# Side-chain chemistry at the interface of a minibinder and a YlxP-like protein

The site considered here, on a YlxP-like protein from Actinomycetota, posed a problem of mixed chemistry. Its strands and neighbouring helices presented nonpolar side chains alongside charged groups and exposed backbone. Covering nonpolar surface is generally favourable, whereas covering a polar group costs hydration that new interactions must repay.

Target sequence: MGFVCFLEIQVHLPTNGSLKGKRRELTALKAQLQRRFGAAVAETAHHDLWQRATLSAALVGPDPGPVLAAADRIERFVCERYPGTVRVERGIASRDDLLGG

The starting design was a 63-residue minibinder that faced the target with two helices and their adjoining loops.

Starting sequence: MMTKKEVIEKAEGILKRFQEYYKKAGDDEEGKKIVKEDRNDVLDVLRESLDEETIEKLKKRFN

All structures and all shifts in binding were computed, and none was confirmed by measurement. In each round, changes were applied to the best design so far, termed the parent sequence, and judged against it.

## Round 1: E48L

With E48L applied, binding to the target was predicted to be enhanced. Glu48, in the binder's second helix, had rested against target Val60, whereas Leu48 formed a backbone hydrogen bond with target Arg95. Such a bond does not require leucine, so the benefit may have come from removing a charge beside nonpolar surface and letting the helix settle. E48L was carried forward.

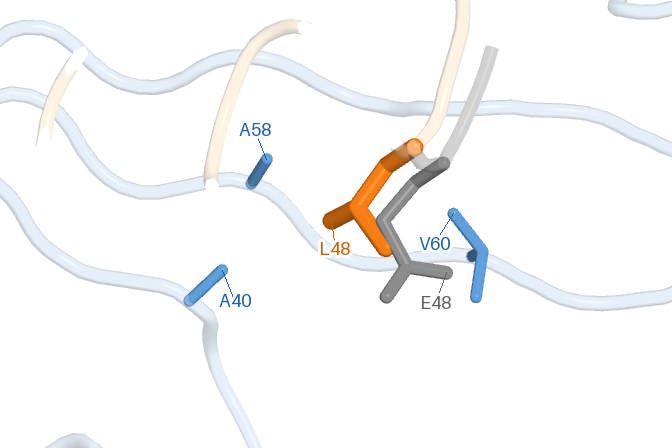
E48L with target Ala40, Ala58 and Val60, showing the old side chain in gray, the new one in orange and target residues in blue. The close-ups each come from a single predicted structure, whose polar contacts are dashed; a bond that most other predictions lack is treated as absent in the text.

## Round 2: R17L and D38S

The affinity of the R17L/D38S variant was estimated to be far lower than that of the parent sequence. Arg17, in the binder's first helix, had hydrogen-bonded to the backbone of target Thr44 and lain against Ala45. Asp38, in its second helix, had adjoined target Glu43. The variant could not be placed reliably on the target, and this round alone could not separate the two changes.

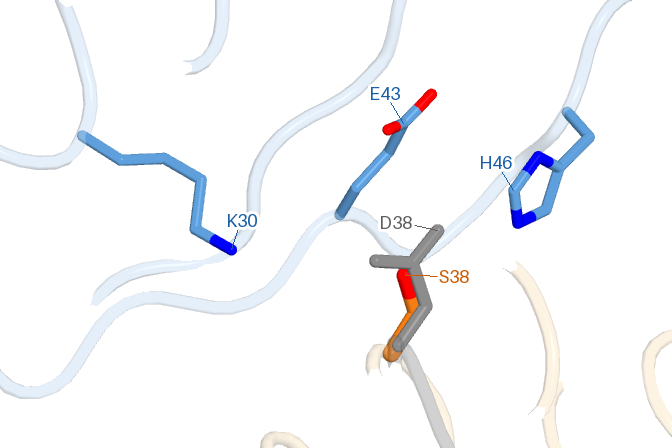
D38S, superimposed on the parent's pose, with target Lys30, Glu43 and His46.

## Round 3: D38S

When D38S was evaluated alone, the result was a far looser predicted binder than the parent sequence, with no dependable binding geometry. The parent's contacts did not explain this, since serine should have relieved repulsion from target Glu43. In the starting design, however, binder Asp38 had formed a salt bridge with target Lys30, which suggested that its charge was useful.

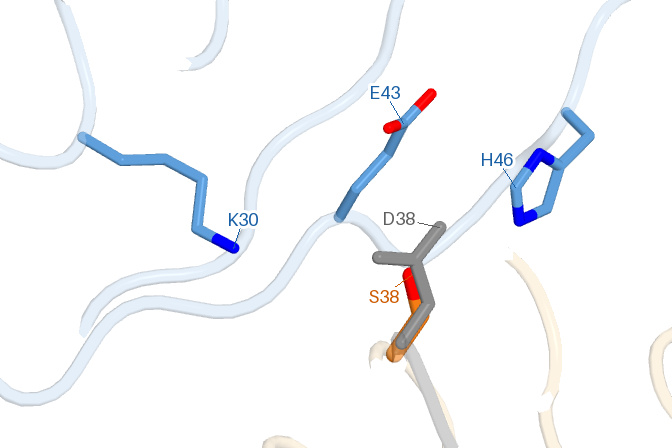
D38S alone, overlaid on the parent's pose, beside target Lys30, Glu43 and His46.

## Round 4: D51F

With D51F in place, predicted binding fell sharply. Asp51, in the loop after the binder's second helix, had only grazed target Leu99, and the variant yielded no well-defined complex. Phenylalanine might have suited a leucine neighbour chemically, but its ring was perhaps too bulky for this loop.

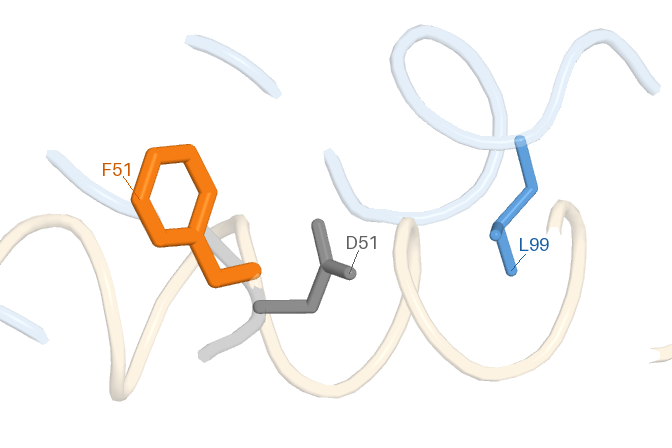
D51F beside target Leu99.

## Round 5: M1I

For binding to the target, M1I was computed to be detrimental. The binder's N-terminal Met1 had nestled against target Phe3, Ile92 and Ala93, whereas Ile1 merely brushed Ile92, Ala93 and Ser94. The shorter, branched side chain probably lacked the reach of methionine.

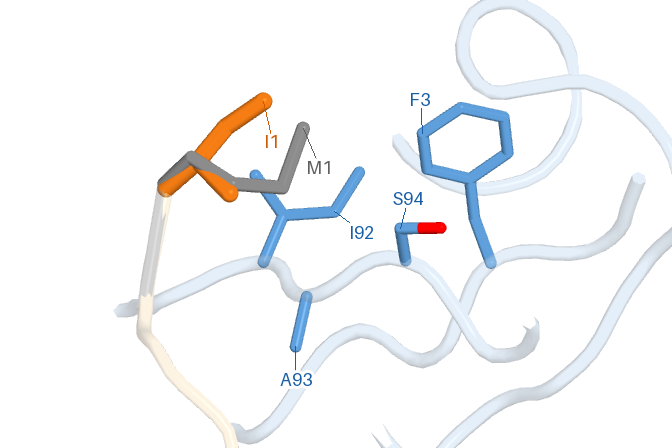
M1I with target Phe3, Ile92, Ala93 and Ser94.

## Round 6: K4I and Y21K

With K4I and Y21K applied, modelled binding was greatly reduced. In the binder's first helix, Lys4 had lain against target Leu98 and hydrogen-bonded to the Gly100 backbone. Binder Tyr21 had covered target Ala45 and His46, bonding to the backbone of the latter. No reliable arrangement emerged for the variant, and either change could have been responsible.

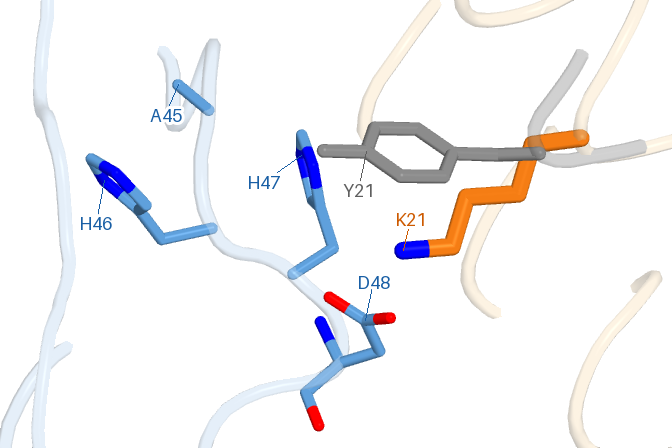
Y21K with target Ala45, His46, His47 and Asp48.

## Round 7: R17K

The R17K variant's affinity was estimated to be lower than that of the parent sequence. Binder Lys17 barely reached target Thr44, losing arginine's hydrogen bond to that backbone and its packing against target Ala45. Because the charge was conserved, the length and hydrogen-bonding geometry of arginine appeared to matter.

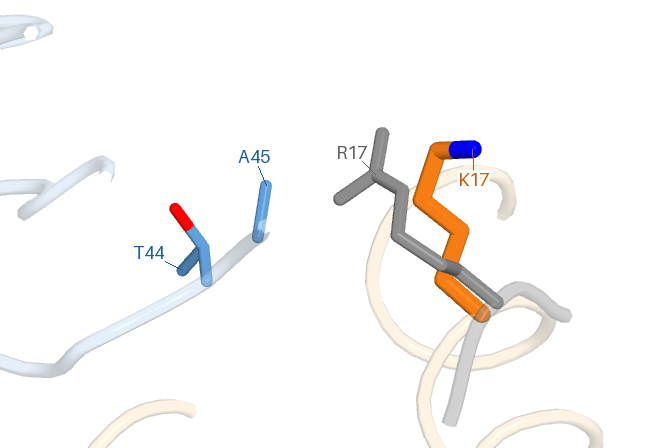
R17K with target Thr44 and Ala45.

## Round 8: K4T and F18S

Evaluated together, K4T and F18S gave a binder expected to be much looser than the parent sequence. Both shortened side chains in the binder's first helix, where Lys4 had engaged target Leu98 and Gly100, and Phe18 had covered target Thr44. Lost reach and nonpolar surface were plausible causes, but the variant's placement was uncertain and neither change was isolated.

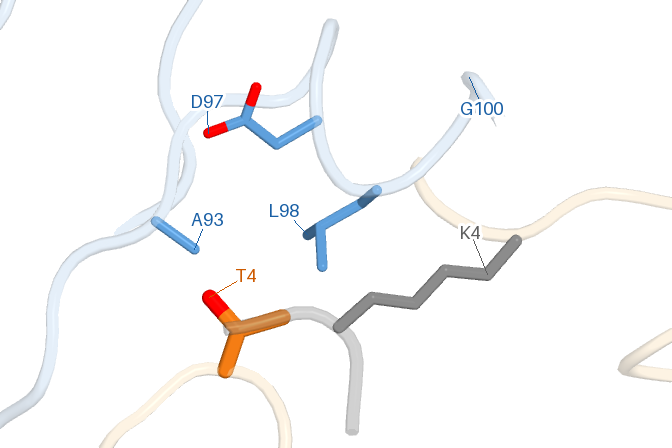
K4T, superimposed on the parent's pose, with target Ala93, Asp97, Leu98 and Gly100.

## Round 9: S49N and D51P

With S49N and D51P in place, predicted binding rose markedly. At the end of the binder's second helix, Ser49 had touched target Leu98, while Asn49 instead met target Val4 and hydrogen-bonded to Arg95. Binder Pro51 settled against target Leu99, which aspartate had scarcely reached. Proline offers a compact nonpolar surface and may also have stiffened the loop. The gain could not be apportioned, and both changes were carried forward alongside E48L.

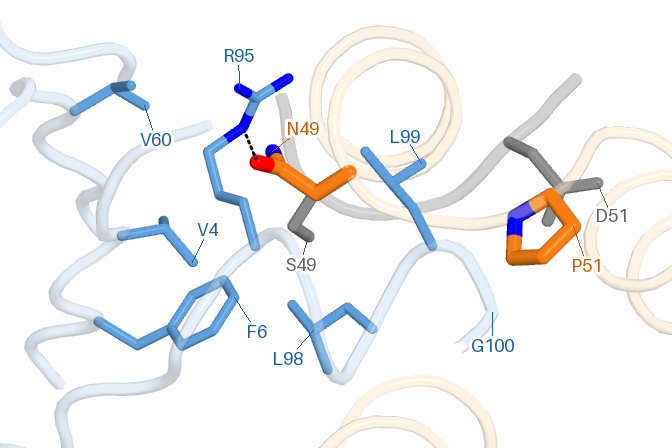
S49N and D51P amid target residues including Val4, Arg95, Leu98 and Leu99.

## Round 10: N49F

N49F was predicted to be detrimental to binding. Binder Phe49 kept the contact with target Val4 and added Phe6 and Leu98, but gave up the hydrogen bond to Arg95. Contacts also shifted elsewhere: binder Asp41 gained a salt bridge with target Lys30, while binder Asp28 lost its bridge with target Arg23. The added packing apparently did not repay the lost hydrogen bond and the rearrangement.

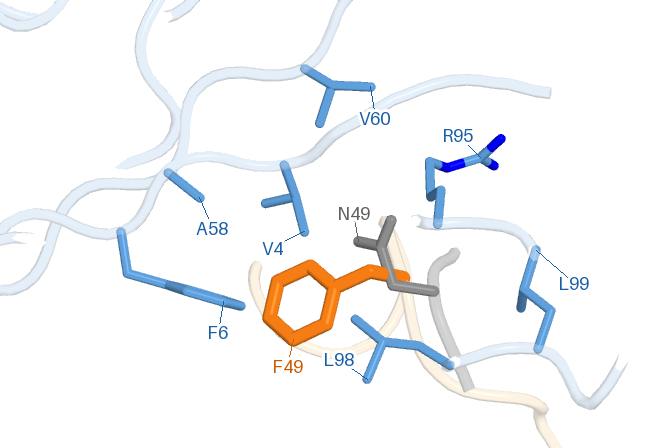
N49F amid target residues including Val4, Phe6, Arg95 and Leu98.

## Round 11: R17E and P51D

With R17E and P51D applied, binding was predicted to be strongly reduced. Binder Glu17 only skimmed target Thr44 and Ala45, its carboxylate unable to donate arginine's hydrogen bond. Binder Asp51 replaced proline's packing with marginal contact to target Leu98 and Leu99. Both losses probably contributed, and a salt bridge gained between binder Lys10 and target Glu8 did not compensate.

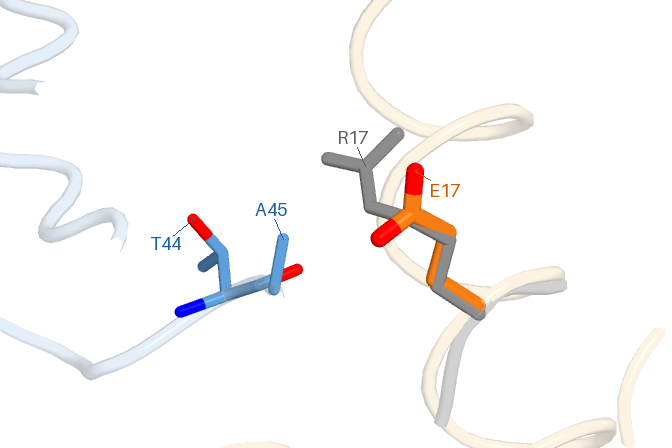
R17E with target Thr44 and Ala45.

## Round 12: M1Y and D38Q

The affinity of the M1Y/D38Q variant was estimated to be far below that of the parent sequence. In this parent, binder Asp38 formed a salt bridge with target Lys30, lay against Ala42 and Glu43, and hydrogen-bonded to His47 and the Glu43 backbone. Glutamine removed the charge and added length, while tyrosine put a rigid ring where binder Met1 had fitted against target Phe3, Ile92 and Ala93. Either might explain why no trustworthy complex was obtained.

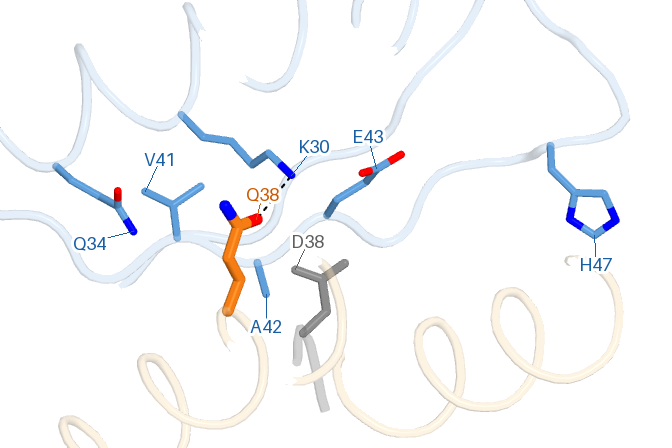
D38Q amid target residues including Lys30, Ala42, Glu43 and His47.

## Round 13: V7M and D38Y

The pair evaluated was V7M and D38Y, and the resulting binder was computed to be far looser than the parent sequence. Val7, in the binder's first helix, had fitted against target Phe6 and Leu98. Methionine may have crowded that patch, or tyrosine may have disrupted the polar contacts of binder Asp38. The variant had no clear bound orientation from which to decide.

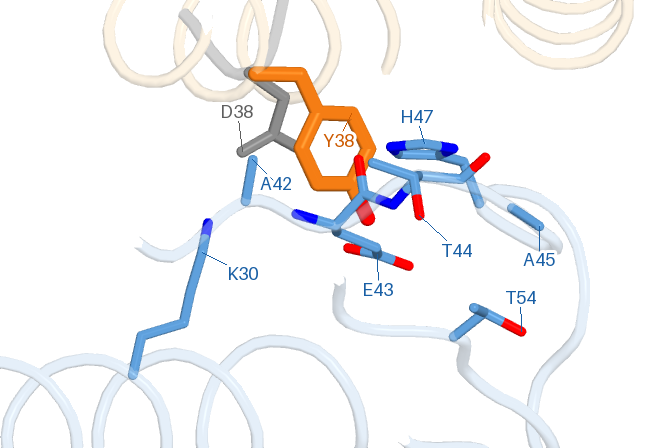
D38Y, overlaid on the parent's pose, amid target residues including Lys30, Glu43 and His47.

## Round 14: D38N and N49K

With D38N and N49K in place, modelled binding fell steeply, and the complex was poorly defined. Binder Asn38 kept aspartate's shape but could not form a salt bridge with target Lys30. Binder Lys49 brought a positive charge to a position that had hydrogen-bonded to target Arg95. Both electrostatic explanations were plausible, though neither was tested separately.

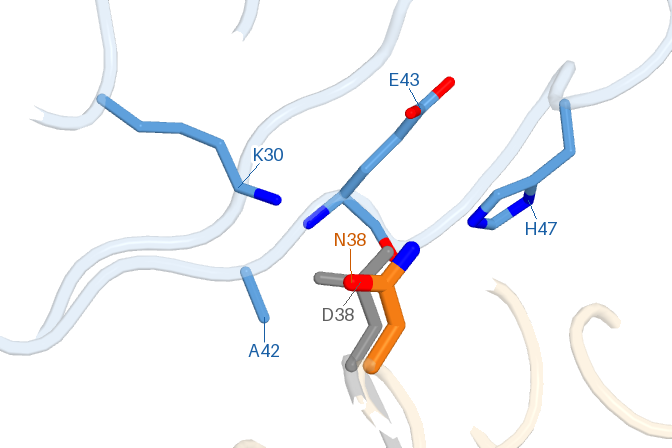
D38N, superimposed on the parent's pose, with target Lys30, Ala42, Glu43 and His47.

## Round 15: V42A

For predicted binding, V42A was detrimental. Valine and alanine at this position in the binder's second helix both made only glancing contact with target Ala42 and Thr44, so local contacts offered no explanation. Elsewhere, binder Met1, Val7 and Tyr21 lost packing with target Phe3, Phe6 and Asp48, respectively, while binder Met2 and Lys10 gained contacts. The valine may therefore have helped to position the binder's helices.

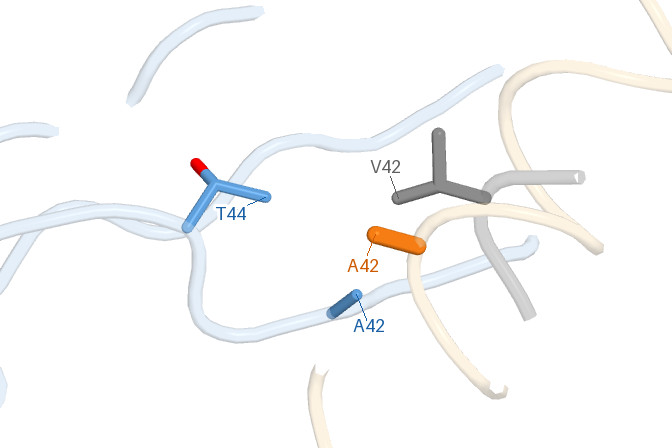
Binder change V42A with target Ala42 and Thr44.

## Round 16: E37A and D41L

With E37A and D41L applied, binding was expected to be enhanced. In the binder's second helix, Asp41 had hardly touched target Val41 and Ala42, whereas Leu41 packed against target Ala40 and Val41. Binder position 37 made no persistent contact before or after. Binder Lys4 regained its bond to the target Gly100 backbone, although binder Asp38 lost its bond to target His47 and its packing with Glu43. Leucine plausibly suited the nonpolar strand better, but its effect was not isolated, and both changes were carried forward.

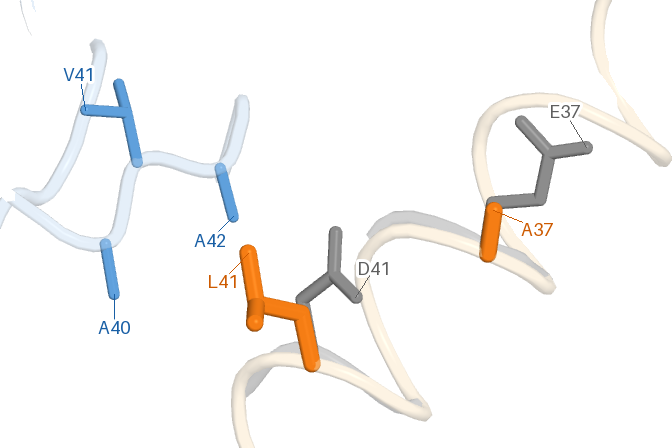
D41L and E37A with target Ala40, Val41 and Ala42.

## Round 17: K24Q and L50A

The K24Q/L50A variant's affinity was estimated to be much lower than that of the parent sequence. Lys24, in the binder's first helix, had formed a salt bridge with target Asp48, and binder loop residue Leu50 had rested on target Leu98. The variant could not be positioned with confidence, which may have reflected the lost charge, the smaller nonpolar side chain or both.

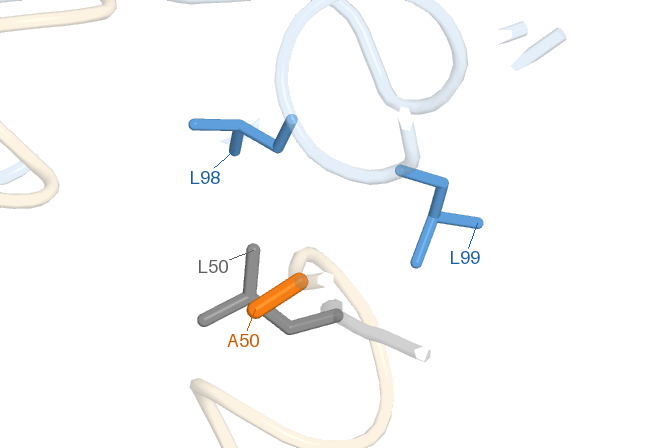
L50A with target Leu98 and Leu99.

## Round 18: D38V

Evaluated alone, D38V produced a far looser predicted binder than the parent sequence, without a credible bound structure. Valine could reproduce neither the salt bridge from binder Asp38 to target Lys30 nor its hydrogen bond to the target Glu43 backbone. As with serine, losing the carboxylate seemed to outweigh any relief of repulsion.

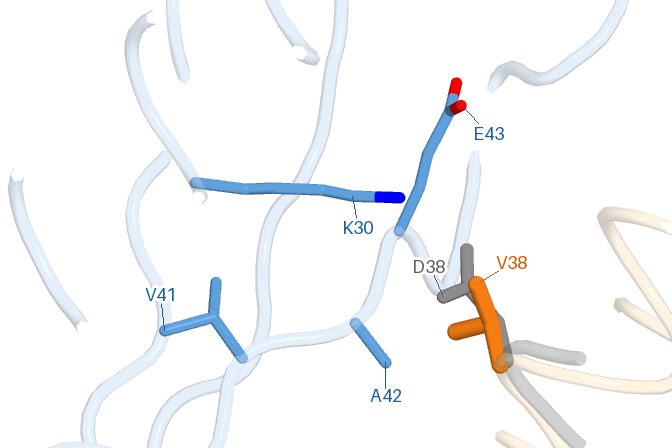
D38V, overlaid on the parent's pose, with target Lys30, Val41, Ala42 and Glu43.

## The design carrying E37A, D41L, E48L, S49N and D51P

The best design of the series was that of round 16, which was predicted to bind far better than the starting design.

Final sequence: MMTKKEVIEKAEGILKRFQEYYKKAGDDEEGKKIVKADRNLVLDVLRLNLPEETIEKLKKRFN

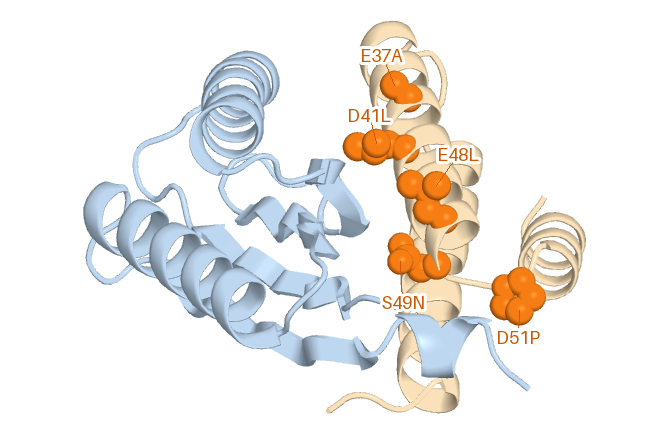
The final complex, with the target in pale blue, the binder in pale orange and side chains that differ from the start as orange spheres.

The predictions favoured a binder that met the polar part of this site with specific partners. Binder Asp38 paired with target Lys30 and the Glu43 backbone, and every variant lacking it fared far worse, although only serine and valine were tested alone. At binder position 17, arginine reached the target Thr44 backbone better than lysine did. At position 49, asparagine bonded to target Arg95 and was preferred to phenylalanine.

On the nonpolar surfaces, the favoured binder side chains were flexible Met1 against target Phe3 and Ile92, Leu41 against target Ala40 and Val41, and compact Pro51 against target Leu99, the last two supported only by paired changes. Leucine was preferred to glutamate at binder position 48, and valine to alanine at 42. Binder Lys4, Val7, Phe18, Tyr21, Lys24 and Leu50 also appeared worth retaining, again on the evidence of pairs. The predictions argued against removing the carboxylate at binder position 38, placing phenylalanine at 49 or 51, and shortening the side chains at 1, 17 or 42.